# Substitutions in a nanobody against exodeoxyribonuclease 7 small subunit

The target is the exodeoxyribonuclease 7 small subunit from a Gammaproteobacteria bacterium.

Target sequence: MTSKKSVDLEKTLSDLEQIVEDLEDGQLSLEDAMKRFEEGVKLTRICQKTLKEAEQKVEILMKNSDDTVPFGTDEESEK

Starting nanobody, numbered sequentially: QVQLVESGGGLVQAGGSLRLSCAASGITSSILAMGWYRQAPGKERELVAGIYVHGGTTYYADSVKGRFTISRDNAKNTVYLQMNSLKPEDTAVYYCAAAVLGYEIRRYWGQGTQVTVSS

Here is the predicted structure of the unmutated complex.
Amino acid sequence: MTSKKSVDLEKTLSDLEQIVEDLEDGQLSLEDAMKRFEEGVKLTRICQKTLKEAEQKVEILMKNSDDTVPFGTDEESEK
Amino acid sequence: QVQLVESGGGLVQAGGSLRLSCAASGITSSILAMGWYRQAPGKERELVAGIYVHGGTTYYADSVKGRFTISRDNAKNTVYLQMNSLKPEDTAVYYCAAAVLGYEIRRYWGQGTQVTVSS
């Protein structure tokens, strides 16, 4: 397959939702809660960057006749 | 299966107003943006207005700025186009579109609604 590793926005959002649920549950130790929070901050930054990149591609889509635009890892970038 | 259903088109006198609605259903991934295009007879389809889901940034074609307003109801995946001060040159089939994030970014289209502005 030609796909490269890329950010999966849907999975990242799902992971964030799980982190929020874990923190709201109140069963974590202070140390574990801090680690989950730090993970959440990292994933939030990834989501913000990924969304900005996706919206740039939407701008291209809006101006063109094609109904699809590649996103994330290019499958044929070397060709 | 993604479906976009437009409503609100019709016949109106010049200077009048119409409000178009578009409801999206069957979406299993993130909608990035929604918008409206129009196609007059013998012309190519053109982007009229768009709105980004995150942040709410809007776009308007120059020909409609100040007269048309796009808005969205987040809870219902519904987008609206308020068209004021309508002119005969606004006569067209108006199409709703949504840009959806999946493996790739894909634009889906509705079936269109006719807007006719008489002089």

All structures and effects on binding described here are computational predictions, not measurements.

## Trial 1: A99G, L101F, Y103S

Changing A to G at position 99, L to F at 101 and Y to S at 103 gives a design that scores below the starting nanobody. In the original CDR3, A99 touches target V58, L101 lies against target L9 and F71, and Y103 makes only marginal contact. The variant cannot be placed reliably, so contacts do not identify the cause.

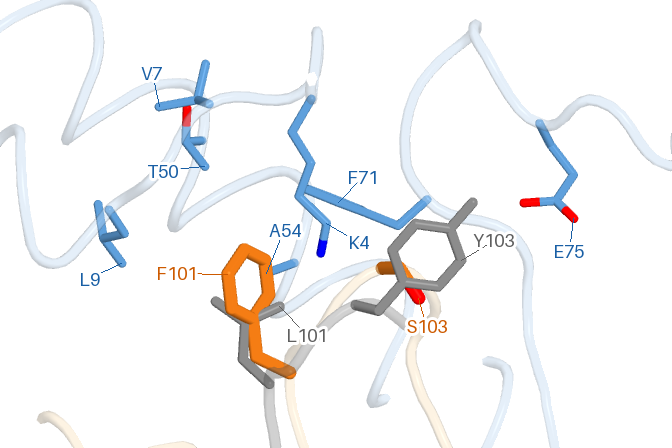
L101F and Y103S near target L9 and F71, with old side chains gray, new ones orange and target residues blue. Here and below, any dashes link polar atoms that lie close in one sampled model; the discussion ignores those that don't recur across predictions.

## Trial 2: L101Y, R107S

With L to Y at position 101 and R to S at 107, the nanobody is far less likely to bind, by the model. R107, in CDR3, forms a salt bridge with target D67 and hydrogen bonds to the target backbone at L61, N64, S65 and D66. Serine lacks that reach and charge, a plausible reason why no dependable pose emerges, although L101Y may contribute.

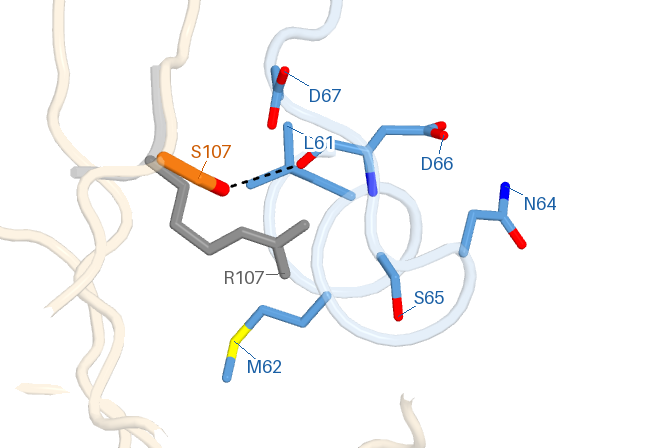
R107S beside target L61, M62 and N64 to D67.

## Trial 3: Y52F, H54Y, E104Y

Substituting Y to F at position 52, H to Y at 54 and E to Y at 104 is expected to give a stronger binder, which becomes the current lead. In CDR2, F52 keeps the contacts with target E55 and V58 and adds E59 and M62. Y54 retains target L51, reaches L13 and hydrogen bonds to E17. In CDR3, Y104 extends from target T68 onto V69 and P70. Broader aromatic packing probably helps, but no single substitution can be credited.

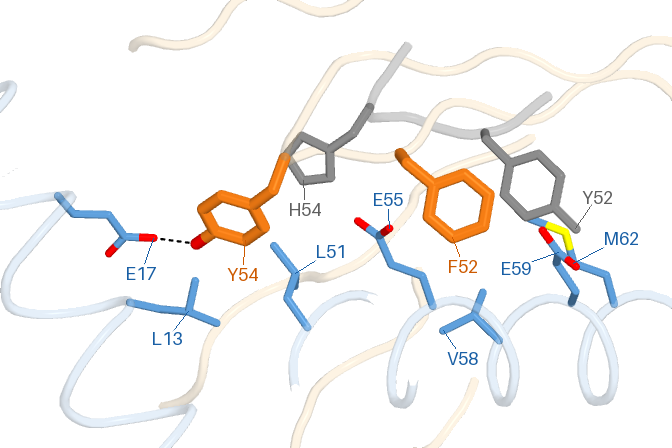
Y52F and H54Y with target L13, E17, L51, E55 and V58.

## Trial 4: R107Y

On its own, R to Y at position 107 scores far below the current lead. The model finds no reliable placement for the variant. A neutral ring cannot reproduce arginine's salt bridge to target D67 or its spread of hydrogen bonds, which suggests that these anchor the complex.

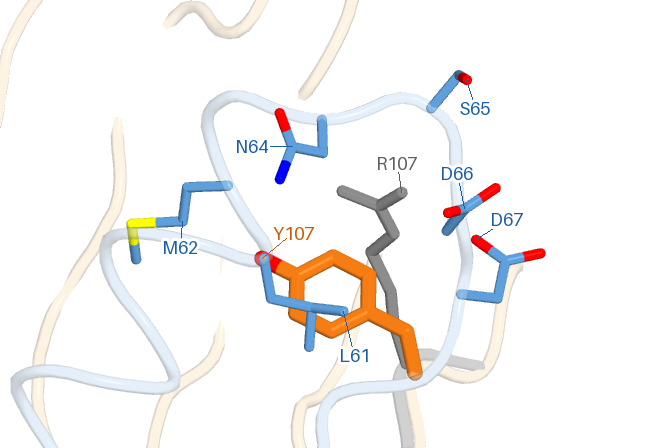
R107Y, overlaid on the earlier design's pose, beside target L61 and N64 to D67.

## Trial 5: A99Y, Y103G

The pairing of A to Y at position 99 with Y to G at 103 scores about level with the current lead and is not kept. Y99 reaches beyond target V58 to L61 and M62, while G103 preserves the backbone hydrogen bond to target F71. Losses elsewhere may offset the added packing, including hydrogen bonds from binder Y37 to target M62 and from binder Y54 to target E17.

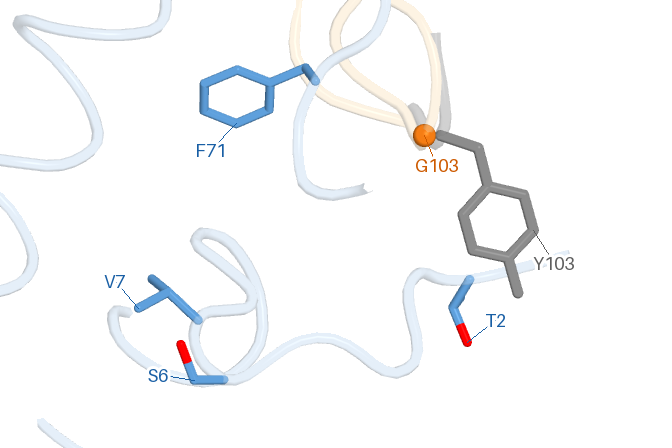
Y103G near target T2, S6, V7 and F71.

## Trial 6: Y59R

After Y to R at position 59, the design is about as likely to bind, by the model, and the current lead stands. The CDR2 tyrosine has no stable contact here, whereas arginine forms a salt bridge with target E59. The cost of desolvating that pair, or the loss of binder Y37's hydrogen bond to target M62, may cancel the gain.

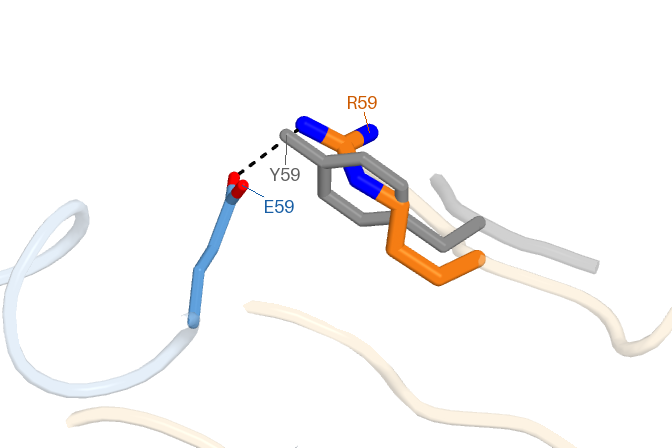
Binder Y59R opposite target E59.

## Trial 7: S30K, G50S

A design with S to K at position 30 and G to S at 50 scores above the current lead and replaces it. S30, in CDR1, hydrogen bonds to target E10 and touches L13. The longer lysine lies along target E10, L13 and S14, hydrogen bonds to S14 and forms a salt bridge with E17, suiting this acidic helix. Binder S50 only grazes target M62, so K30 seems the likelier contributor, though this trial does not separate them.

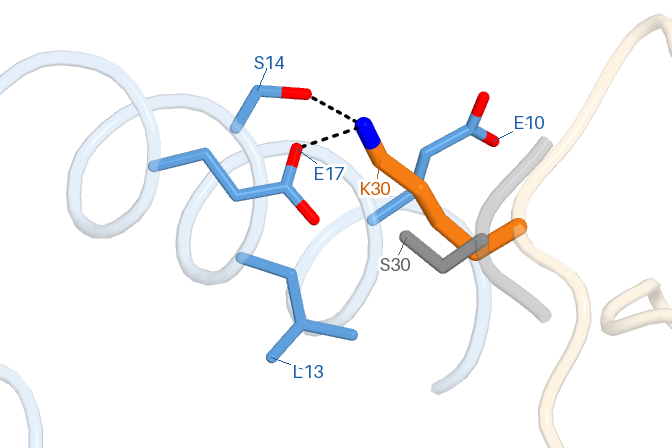
S30K alongside target E10, L13, S14 and E17.

## Trial 8: T57L, L101F, R107Q

Combining T to L at position 57, L to F at 101 and R to Q at 107 is expected to make a much weaker binder. Its pose is uncertain, but each substitution could do harm. Leucine lacks the hydroxyl that T57 offers target E55, phenylalanine may crowd the site at target L9 and F71, and glutamine has no charge to pair with target D67.

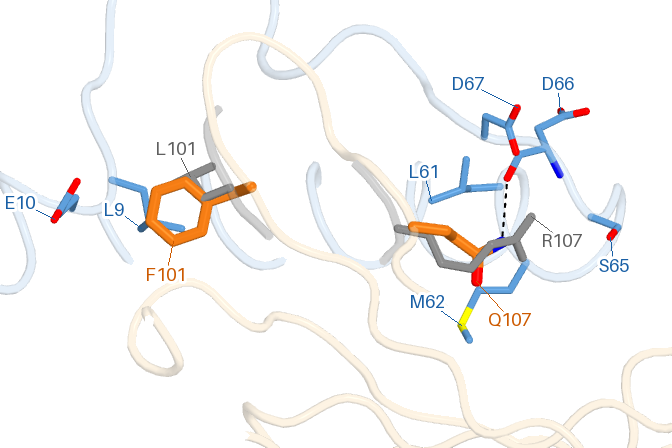
R107Q and L101F with target L9, E10, L61 and D67.

## Trial 9: L101F, G102K

By the model, L to F at position 101 with G to K at 102 makes binding far less likely. F101 keeps leucine's contacts with target L9 and F71 but loses S6 and E10. K102 finds no steady partner where glycine brushed target S6 and F71. This part of CDR3 may have little room for added bulk.

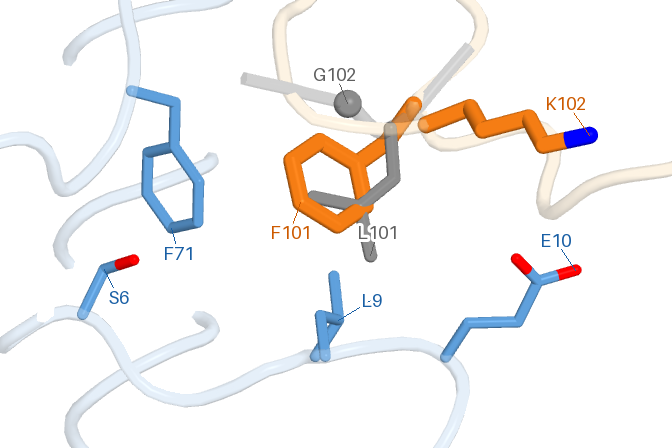
L101F and G102K near target S6, L9, E10 and F71.

## Trial 10: I105N

The single substitution I to N at position 105 scores far below the current lead. Isoleucine sits among target V58, V69 and F71 and pairs its backbone with V69. Asparagine merely skims target L61, the pose shifts, and binder K30 loses target L13 and S14. A polar amide appears poorly suited to this hydrophobic site.

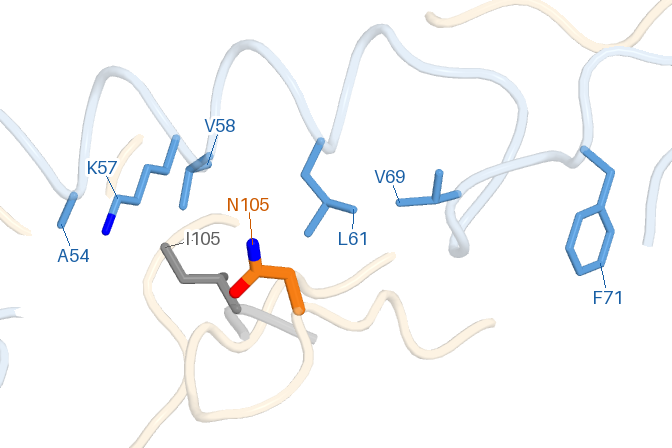
I105N among target V58, L61, V69 and F71.

## Trial 11: L101D

A much weaker binder is expected from L to D at position 101. Leucine's packing against target S6, L9, E10 and F71 dwindles to glancing contact with S6 and F71, and CDR1 loses hydrogen bonds to target E10 and S14. Aspartate probably suffers both from its smaller nonpolar surface and from repulsion by target E10.

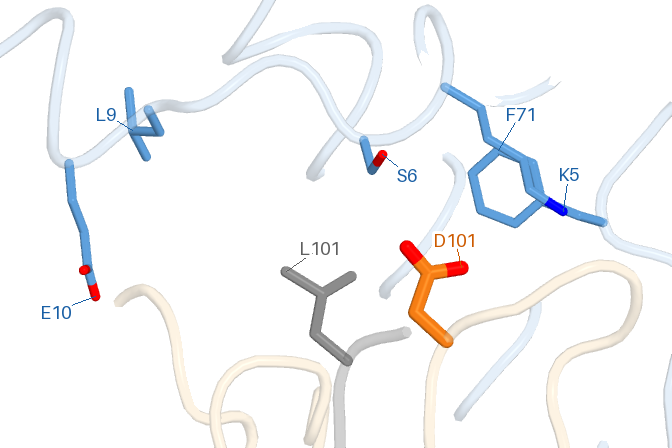
L101D near target S6, L9, E10 and F71.

## Trial 12: T57S

Changing T to S at position 57 leaves predicted binding essentially unchanged, and the current lead keeps threonine. Both residues hydrogen bond to target E55, suggesting that threonine's methyl group adds little.

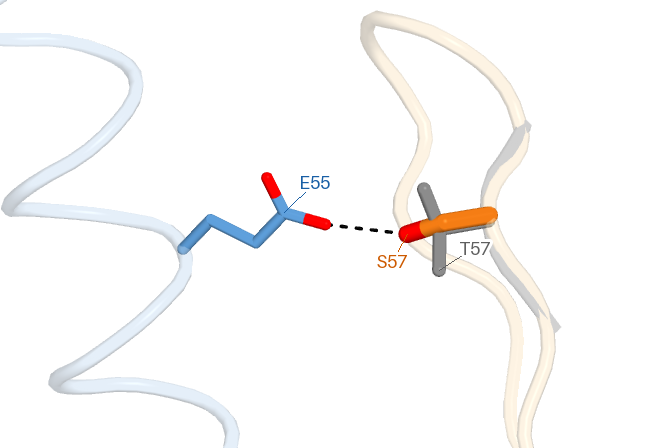
T57S beside target E55.

## Trial 13: Y103G

Made alone, Y to G at position 103 yields a design more likely to bind, by the model, and is carried forward. Tyrosine rests against target S3 and G72. Glycine gives up that packing, keeps the backbone hydrogen bond to target F71 and gains others to M1 and S6. Its flexibility may let the loop settle closer. The same substitution brings no net gain in trial 5, perhaps because of A99Y or the different background.

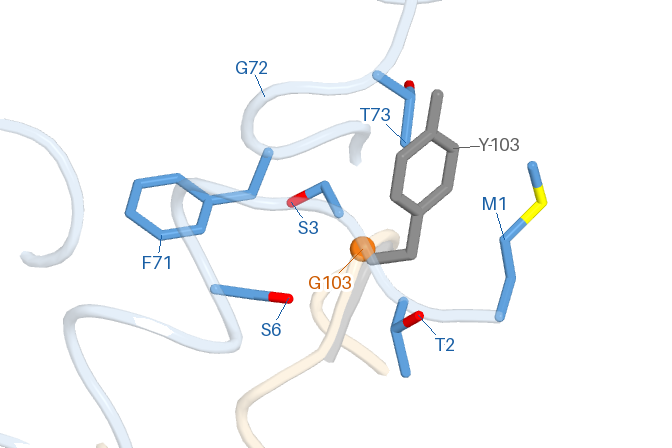
Y103G with target M1, S3, S6, F71 and G72.

## Trial 14: F52R, Y54L, G102M

Together, F to R at position 52, Y to L at 54 and G to M at 102 score far below the current lead. R52 gains a salt bridge with target E55 but loses L51 and A54. L54 no longer reaches target L13 or E17, and binder M102 has no lasting contact. The new charge pair apparently cannot make up for these changes.

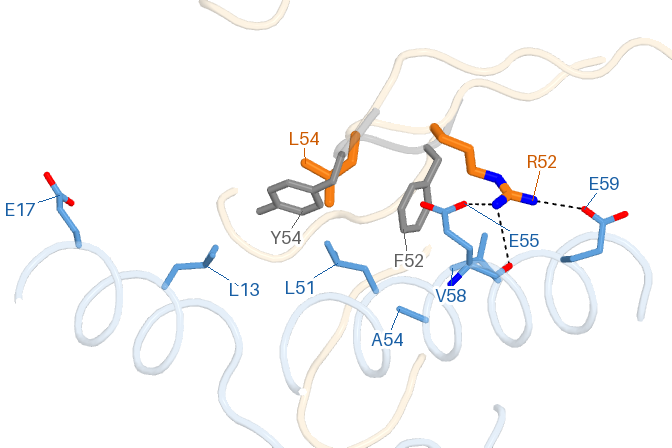
F52R and Y54L with target L13, E17, L51, E55 and V58.

## Trial 15: K30S, G103Y

Reverting K to S at position 30 and G to Y at 103 is expected to give a far weaker binder. S30 loses the bonds to target S14 and E17, while Y103 touches target M1 and T2 without glycine's backbone hydrogen bonds. This agrees with trials 7 and 13, although each reversion's share is unknown.

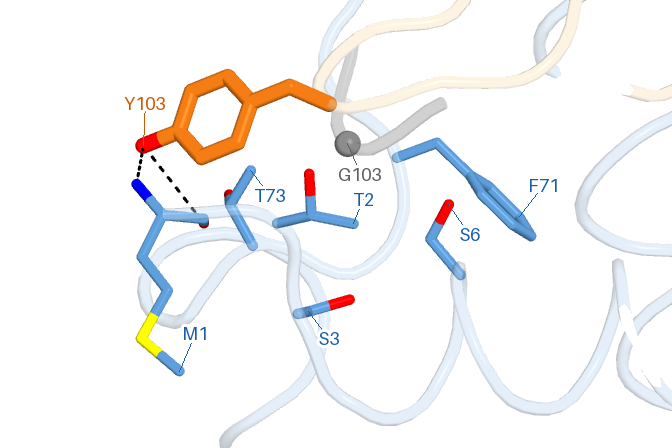
G103Y near target M1, T2, S6 and F71.

## Trial 16: S29R, F52V

With S to R at position 29 and F to V at 52, binding is much less likely, by the model. R29 loses serine's hydrogen bond to target E10 and finds no replacement, despite its opposite charge. V52 retains target E55 but not L51, A54 or V58, probably because it is too short. Either loss could matter.

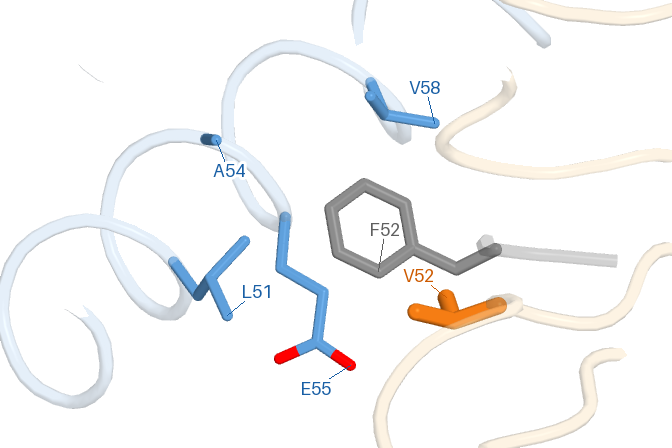
F52V facing target L51, A54, E55 and V58.

## Final design: S30K, G50S, Y52F, H54Y, Y103G, E104Y

The best design is that of trial 13, which also carries the substitutions of trials 3 and 7. It scores far above the starting nanobody, and its predicted interface is confident.

Final sequence: QVQLVESGGGLVQAGGSLRLSCAASGITSKILAMGWYRQAPGKERELVASIFVYGGTTYYADSVKGRFTISRDNAKNTVYLQMNSLKPEDTAVYYCAAAVLGGYIRRYWGQGTQVTVSS

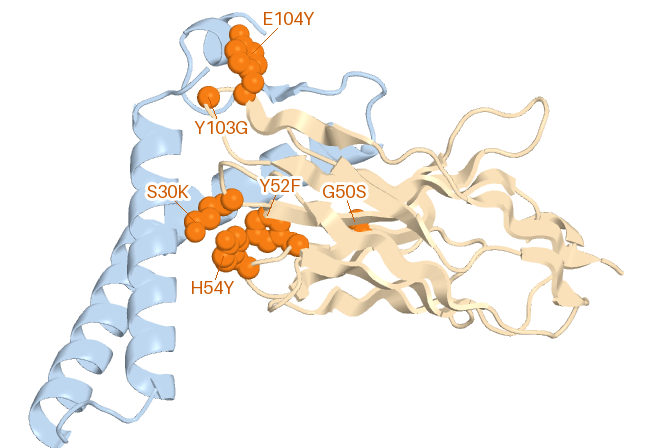
The final complex, with the target pale blue, the binder pale orange and side chains that differ from the start as orange spheres.

## What the target favors in a binder

In CDR3, the predictions favor arginine at 107 for target D67 and the neighboring backbone, isoleucine at 105 for the hydrophobic patch at target V58, V69 and F71, and leucine at 101 for target L9 and F71. Glycine at 103 allows backbone hydrogen bonding. Single substitutions support each of these choices.

Evidence from combined substitutions favors lysine at 30 toward target E17, aromatic rings at 52 and 54 against the target helices, and tyrosine at 104 along target T68 to P70. Small hydroxyl side chains at 29 and 57 meet target E10 and E55. The framework, never varied, adds Y37 and L47 against target M62 and W109 against target D67.

The predictions argue against replacing binder R107 or putting polar residues at 101 or 105. Less directly, they disfavor aromatic rings at 101, long side chains at 102 and loss of the rings at 52 and 54. Although the target surface is acidic, an added salt bridge does not by itself ensure better predicted binding.